Fitting a nanobody to a HEAT repeat protein

A histidine sits amid the helical surface considered here, with aspartates on one side and a methionine and an isoleucine close by. It belongs to the target, a HEAT repeat domain-containing protein from Eubacteriales, of which this sequence may be a single domain.

Target: MIFGDKSKKIETYAKKGKSAKIIPLLTDRKKDVRMSAIKALGNIGDDHCVNNLLLLLGDPDPEIRRQTAASLGDIGKDVCKTHLQSRVKQETDEKVLDAMHDSIMRISAKVGYVK

Starting nanobody: QVQLQESGGGLVQPGGSLRLSCAASGRIFSIEYMSWFRQAPGKEREFVAVARSGGRPPFYADSVQGRFTVSRDDAKNTVYLQMNSLKPEDTAVYYCAILARDSSGNVYPYWGQGTQVTVSA

Folding the sequences together gives this model.
């Protein structure tokens, strides 16, 4: 099993700001890898990160959608807020809605929520 | 357009209580979040409490948990913050903030002007 290697690679690429190396891992068969990639893109925050994360707001897995909403909040750009504002009307999972609402308010306040 | 009006701030001694209110008016279909933030001099604005729609439980910053209670009256589009056991470190400008939905289903954040709370002997 080489999934531990992918986790190490994600950490290395994130520290170097190499979003193009992480983006292919958003479709990895292992959910833990996908979750790590989503978090890492939130820490890099370039336009490629934003564009790819926005697609994941429609993922069938609510845990992926929740983490995506949180990562868009971590990026903190106005475009992230605007898209989250539009997507909430399509979301039905309460935990995902909370993450979307939290991120909208956090970007708006320019401070982060603890938790 | 949406307008928020806070009230209830003031000067209080340590251990005292205050109740803040914030009424929202304007074109509002529904309100998803009714929140309180605060900003002490020289510090960043920080989250205090949120009252969520749909009967979901409120959420509090660790620093105020057990001392503050947030509640909302949806008929009046008003949020309240009951602040008990006040400490000098609670001194700040308190801001009402809401996340409101329009008739098309889009949500927007709105911010009040703030009300001063001073906890001093």
């Amino acid at each position: 099993m080489i999934f531990g290697d992918k986790s190490k690679k994600i950490e290395t690429y994130a520290k170097k700001g190499k979003s193009a190396k992480i983006i292919p891992l958003l479709t990895d068969r292992k959910k833990d890898v996908r979750m790590s990639a989503i978090k890492a893109l939130g820490n890099i925050g370039d336009d490629h990160c934003v564009n790819n994360l926005l697609l994941l707001l429609g993922d069938p897995d609510p845990e992926i959608r929740r983490q995506t909403a949180a990562s868009l909040g971590d990026i903190g750009k106005d475009v992230c807020k605007t898209h989250l504002q539009s997507r909430v009307k399509q979301e039905t999972d309460e935990k995902v809605l909370d993450a979307m609402h939290d991120s909208i308010m956090r970007i708006s306040a320019k401070v982060g929520y603890v938790k | 357009q949406v307008q928020l009006q806070e009230s209830g701030g003031g000067l209080v001694q340590p251990g005292g209580s205050l109740r803040l209110s914030c009424a929202a008016s304007g074109r509002i279909f529904s309100i998803e979040y009714m929140s309180w933030f605060r900003q002490a001099p020289g510090k960043e604005r920080e989250f205090v409490a949120v009252a969520r729609s749909g009967g979901r439980p409120p959420f509090y910053a660790d620093s105020v948990q057990g001392r503050f209670t947030v509640s909302r009256d949806d008929a009046k589009n008003t949020v309240y913050l009951q602040m008990n056991s006040l400490k000098p470190e609670d001194t700040a400008v308190y801001y009402c903030a809401i996340l409101a939905r329009d008739s098309s289903g889009n949500v927007y954040p709105y911010w009040g002007q703030g009300t001063q709370v001073t906890v001093s002997a």

All structures and binding outcomes here are computed, not measured. Numbering runs sequentially along each chain, without an antibody scheme. Each round changes the binder and is compared with the template, the best design so far.

The binder's G105, in CDR3, only grazes target K89. After G105K, is binding predicted to be more or less avid? Much less avid, it seems. The variant cannot be placed reliably on the target. A lysine here may repel K89, or the loop may need glycine's flexibility.

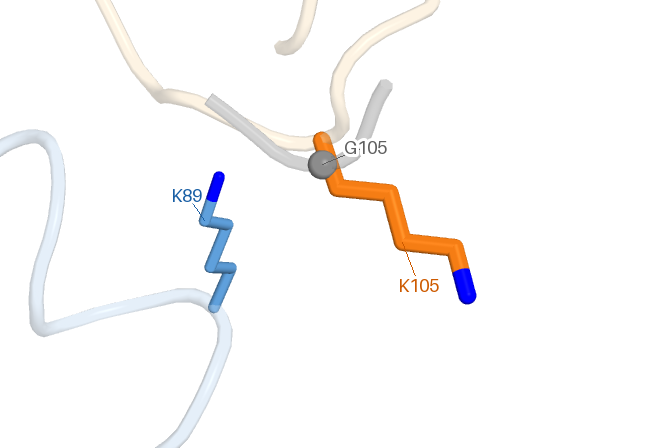
G105K beside target K89, with the old side chain gray, the new one orange and target residues blue. In every panel, a dashed line is a polar contact in that particular model; the text follows the consensus of the predictions, so the two can differ.

In CDR1, the binder's E32 rests against target H101, the central histidine. How does predicted binding shift, if at all, with E32G? It shifts sharply downward, and no dependable pose emerges. Glycine probably leaves the histidine less covered and may also loosen the loop.

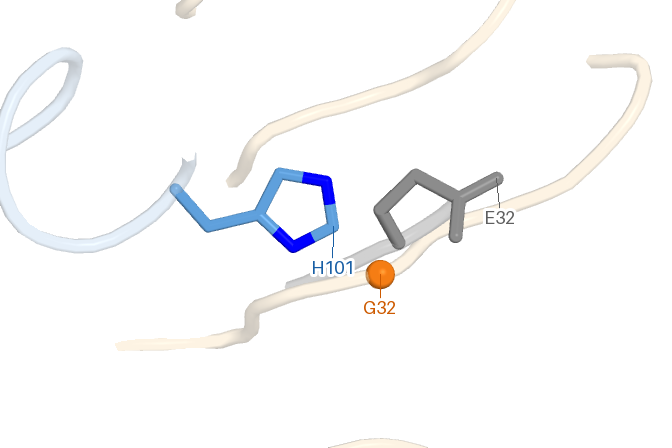
E32G beside target H101.

The binder's L99, in CDR3, nestles against target H101, I104 and M105. Does the L99F variant retain less predicted affinity than the template? Yes, far less, and its placement is uncertain. Phenylalanine is also hydrophobic, so the likely problem is shape: a broad, rigid ring may not fit where leucine does.

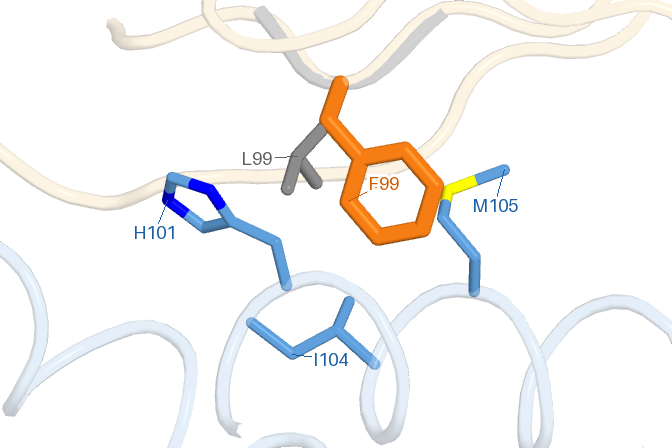
L99F overlaid on the template's pose, with target H101, I104 and M105.

Further along CDR3, the binder's N106 hydrogen-bonds to target K89, while its V107 lies against target Q85 and V88 and makes a backbone hydrogen bond to Q85. Does N106D with V107Y sacrifice predicted binding strength? Yes, strength is sacrificed, and the pose becomes unreliable. Aspartate should suit a neighboring lysine, making the bulky tyrosine the likelier cause, though this round cannot separate them.

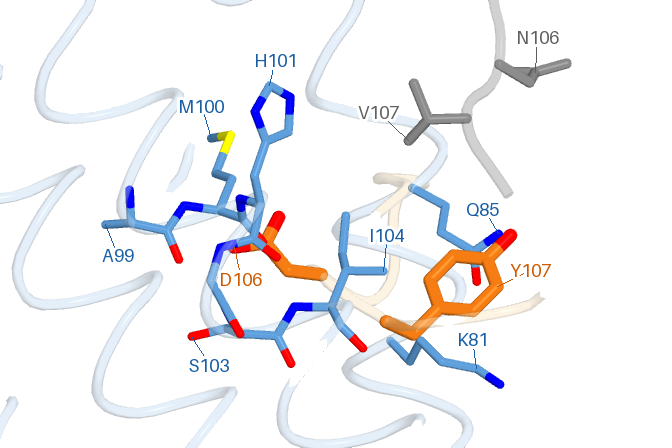
N106D and V107Y overlaid on the template's pose, near target residues including Q85, H101 and I104.

The binder's R52, in CDR2, forms a salt bridge with target D98. Does R52P gain or lose predicted affinity? It loses heavily, with no trustworthy arrangement of the complex. Proline removes the positive charge and constrains the backbone, and either could be responsible.

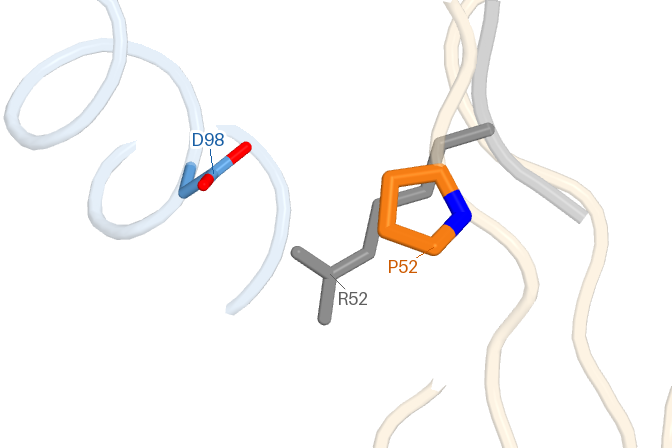
R52P beside target D98.

The binder's P109, in CDR3, sits against target I104, M105 and S108. Is P109E predicted to enhance affinity, reduce it or leave it alone? It is strongly affinity-reducing, and the binder finds no settled position. Burying a charge on this largely nonpolar patch is probably costly, as may be the loss of proline's stiffness.

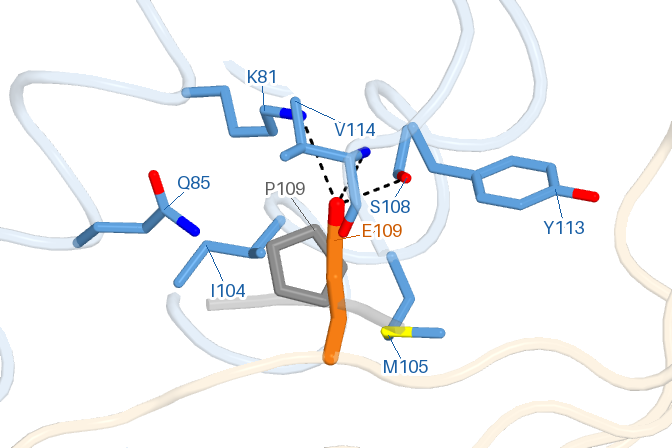
P109E among target residues including I104, M105 and S108.

The binder's L99 contacts target H101, I104 and M105, and its Y108, also in CDR3, just brushes target Q85. After L99Y with Y108F, is modelled binding more or less avid? Far less avid, with no credible pose. Since phenylalanine at binder position 99 failed alone, another ring there could explain the result, leaving the effect of Y108F unknown.

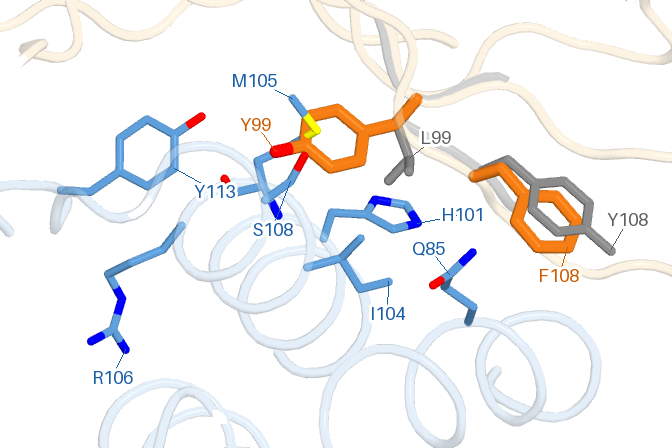
L99Y and Y108F overlaid on the template's pose, near target residues including Q85, H101, I104 and M105.

In CDR1, the binder's Y33 leans on target H101 and hydrogen-bonds to the backbone of target D98. Which way, if any, does predicted binding move with Y33R? It moves upward, and this variant becomes the template. Arginine keeps both interactions, lies against target D102 and adds salt bridges to D98 and D102. Its long chain apparently preserves the packing while bringing positive charge to an acidic patch.

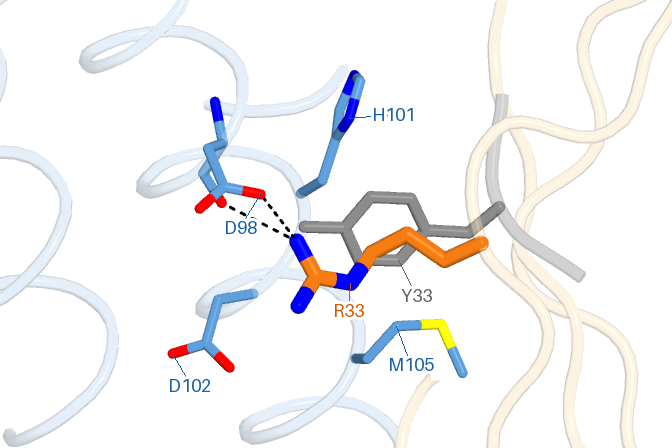
Y33R with target D98, H101, D102 and M105.

The binder's S30, in CDR1, has no lasting target contact, while its R33 bridges target D98 and D102. Does the variant with S30R and R33Y retain less predicted affinity? Yes, it retains less. R30 finds no steady partner, and the restored tyrosine hydrogen-bonds to D102 and the D98 backbone but cannot form salt bridges. Elsewhere, binder V107 gains a hydrogen bond between its backbone and that of target Q85, and binder P109 loses touch with target M105. Together with the previous round, this suggests that the charge helps specifically at position 33.

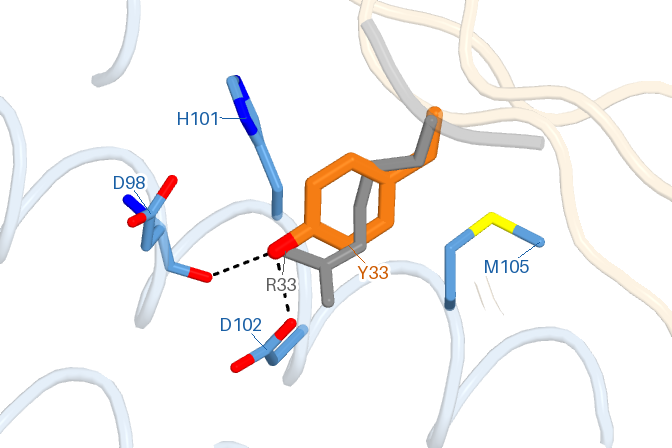
R33Y with target D98, H101, D102 and M105.

The binder's R56, in CDR2, makes a salt bridge with target D98, and its R101, in CDR3, skims target V88 and H101. Does R56Y with R101K sacrifice predicted strength? No, strength is roughly preserved, and the template stays as it is. Y56 lies against D98 and hydrogen-bonds to the backbone of target E94, while K101 makes no steady contact. The tyrosine's contacts may offset the lost bridge, especially with binder R33 and R52 available to pair with D98.

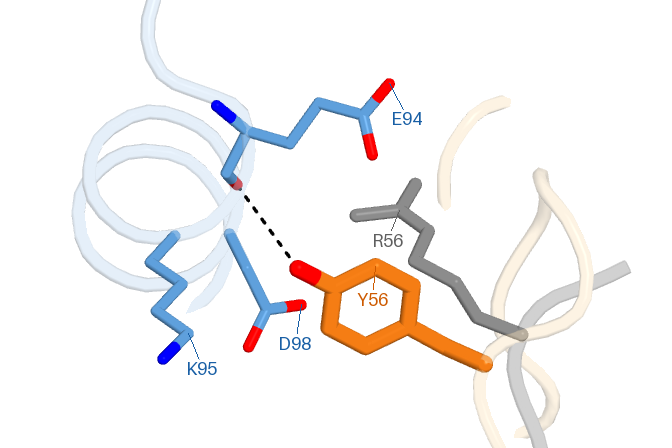
R56Y with target E94, K95 and D98.

The binder's V107 rests on target V88, its backbone hydrogen-bonded to target Q85. Does V107H gain or lose predicted affinity? It loses a great deal, and no reliable pose remains. As with tyrosine earlier, a larger, more polar ring seems poorly suited to a spot filled by a compact aliphatic side chain.

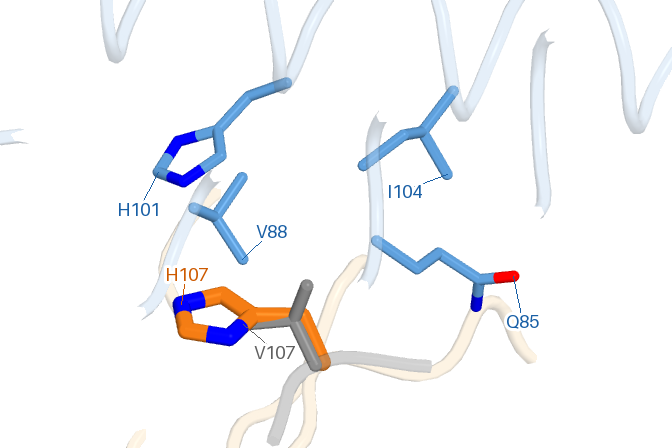
V107H with target Q85, V88, H101 and I104.

In this template, the binder's L99 touches target H101 and M105, and its S104, in CDR3, lightly meets target K89. Is L99K with S104L predicted to be affinity-enhancing, affinity-reducing or neutral? It is strongly affinity-reducing, and the docking is uncertain. Lysine would put a charge into a nonpolar contact, a plausible cause, although S104L may contribute.

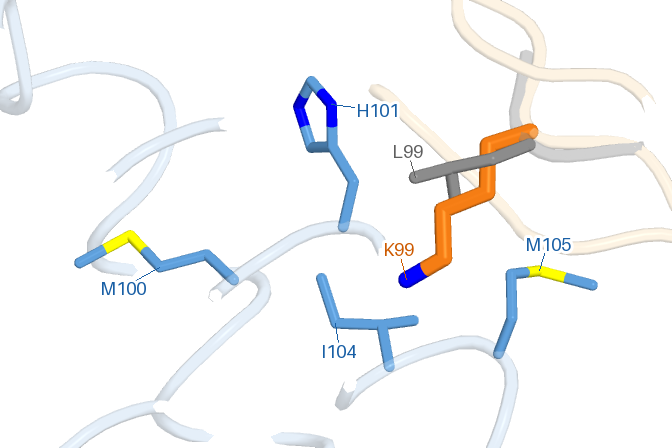
L99K overlaid on the template's pose, with target M100, H101, I104 and M105.

The binder's N106 now lies against target K89, and its Y108 makes only glancing contact with target Q85. After N106D with Y108E, is predicted binding more or less avid? More avid, it seems, and both changes enter the template alongside R33. D106 forms a salt bridge with K89, and E108 hydrogen-bonds to Q85. Each carboxylate finds a suitable partner, so neither can take sole credit. The result also strengthens the suspicion that V107Y caused the earlier loss involving N106D.

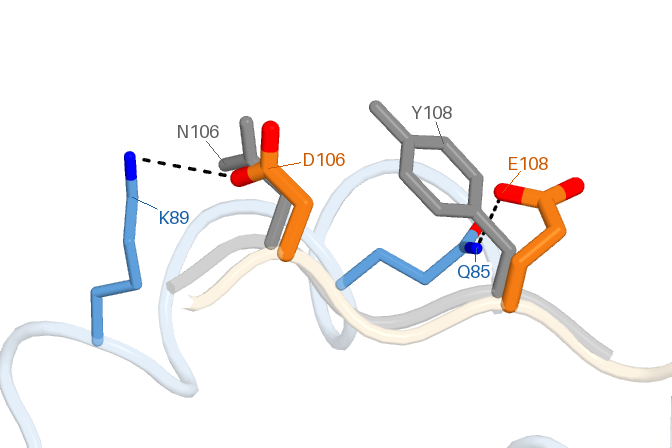
N106D and Y108E with target Q85 and K89.

The binder's E108 hydrogen-bonds to target Q85. How does modelled binding shift, if at all, with E108R? It shifts downward. Arginine scarcely reaches Q85, and the hydrogen bond is gone. Glutamate's length and ability to accept a bond from the glutamine amide probably suit this position better.

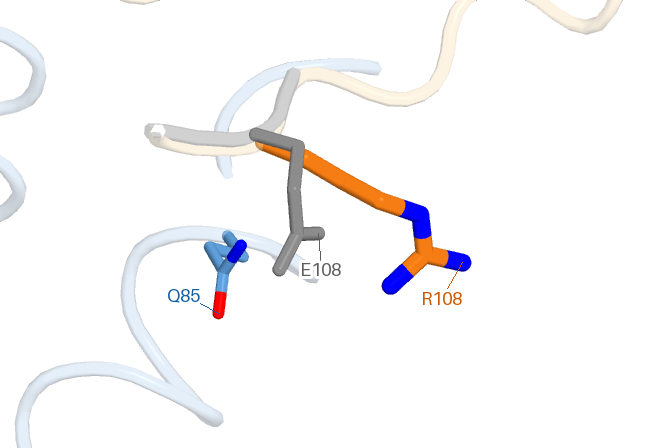
E108R beside target Q85.

The binder's L99 meets target H101 and M105, while its V107 contacts target V88 and bonds through its backbone to target Q85. Does the variant with L99V and V107I retain less predicted affinity? Yes, it retains less. Both positions keep their partners, and I107 also reaches H101. Target M105 gains contact with binder F37 and A97 but loses binder P109. These contacts do not clearly explain the decline, though a subtly poorer fit is possible.

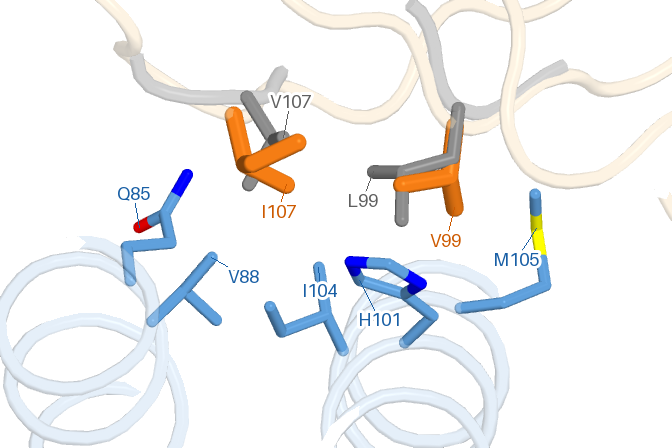
L99V and V107I with target Q85, V88, H101, I104 and M105.

The binder's R52 and R56 both form salt bridges with target D98. Does R52G with R56Y sacrifice predicted strength? Yes, strength is sacrificed. G52 has no steady contact, and Y56 only brushes target E94 and K95. Because R56Y was tolerated in an earlier pairing, losing R52 is the likelier cause, although removing both charges together may matter too.

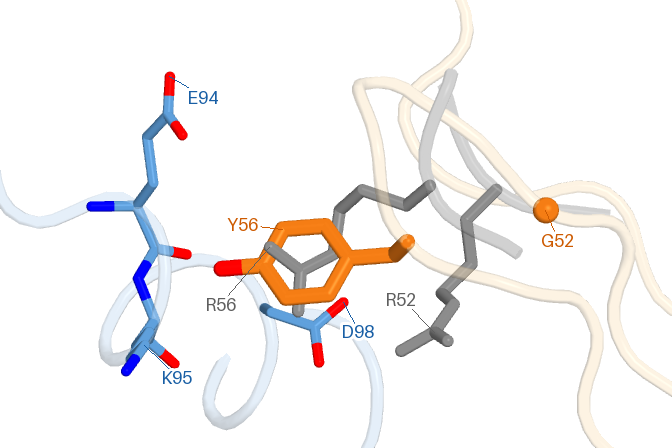
R52G and R56Y with target E94, K95 and D98.

The binder's R52 pairs with target D98, and its I98, in CDR3, has marginal contact with target M105. Does R52D with I98T gain or lose predicted affinity? It loses severely, and the complex has no convincing pose. Aspartate facing aspartate would replace attraction with repulsion, consistent with the other losses at position 52, but I98T may share the blame.

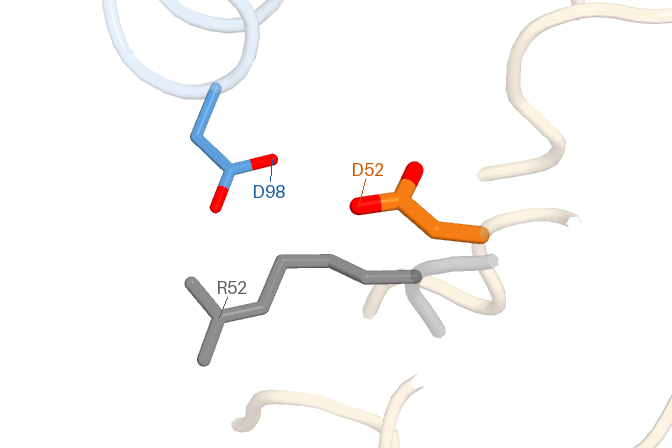
R52D beside target D98.

The best design overall carries Y33R, N106D and Y108E. It is predicted to bind far better than the starting nanobody, with moderate confidence in the modelled interface.

Final nanobody: QVQLQESGGGLVQPGGSLRLSCAASGRIFSIERMSWFRQAPGKEREFVAVARSGGRPPFYADSVQGRFTVSRDDAKNTVYLQMNSLKPEDTAVYYCAILARDSSGDVEPYWGQGTQVTVSA

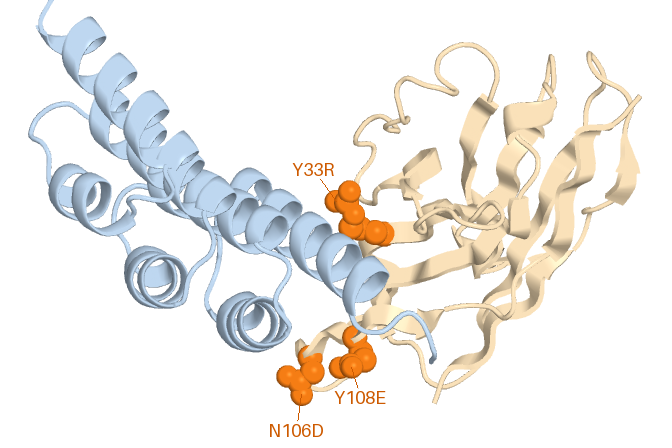
The final complex, with the target pale blue, the binder pale orange and side chains that differ from the start as orange spheres.

The predictions favor a binder that matches charges around a closely fitted, largely nonpolar center. Target D98 and D102 are best met by arginine at binder position 33, with another at 52 for D98, while position 56 appears more forgiving. Across the site, target K89 and Q85 favor the pairing of aspartate at binder position 106 with glutamate at 108.

In between, the predictions favor keeping binder E32 and L99 against target H101, V107 against target V88, and P109 against target I104, M105 and S108. The binder's framework residues F37 and W111 extend this contact to target A109, though neither was varied. The changes to avoid are rings at binder positions 99 and 107, charges at 99 and 109, lysine at 105, arginine at 108, and stripping the side chain from 32 or the positive charge from 52.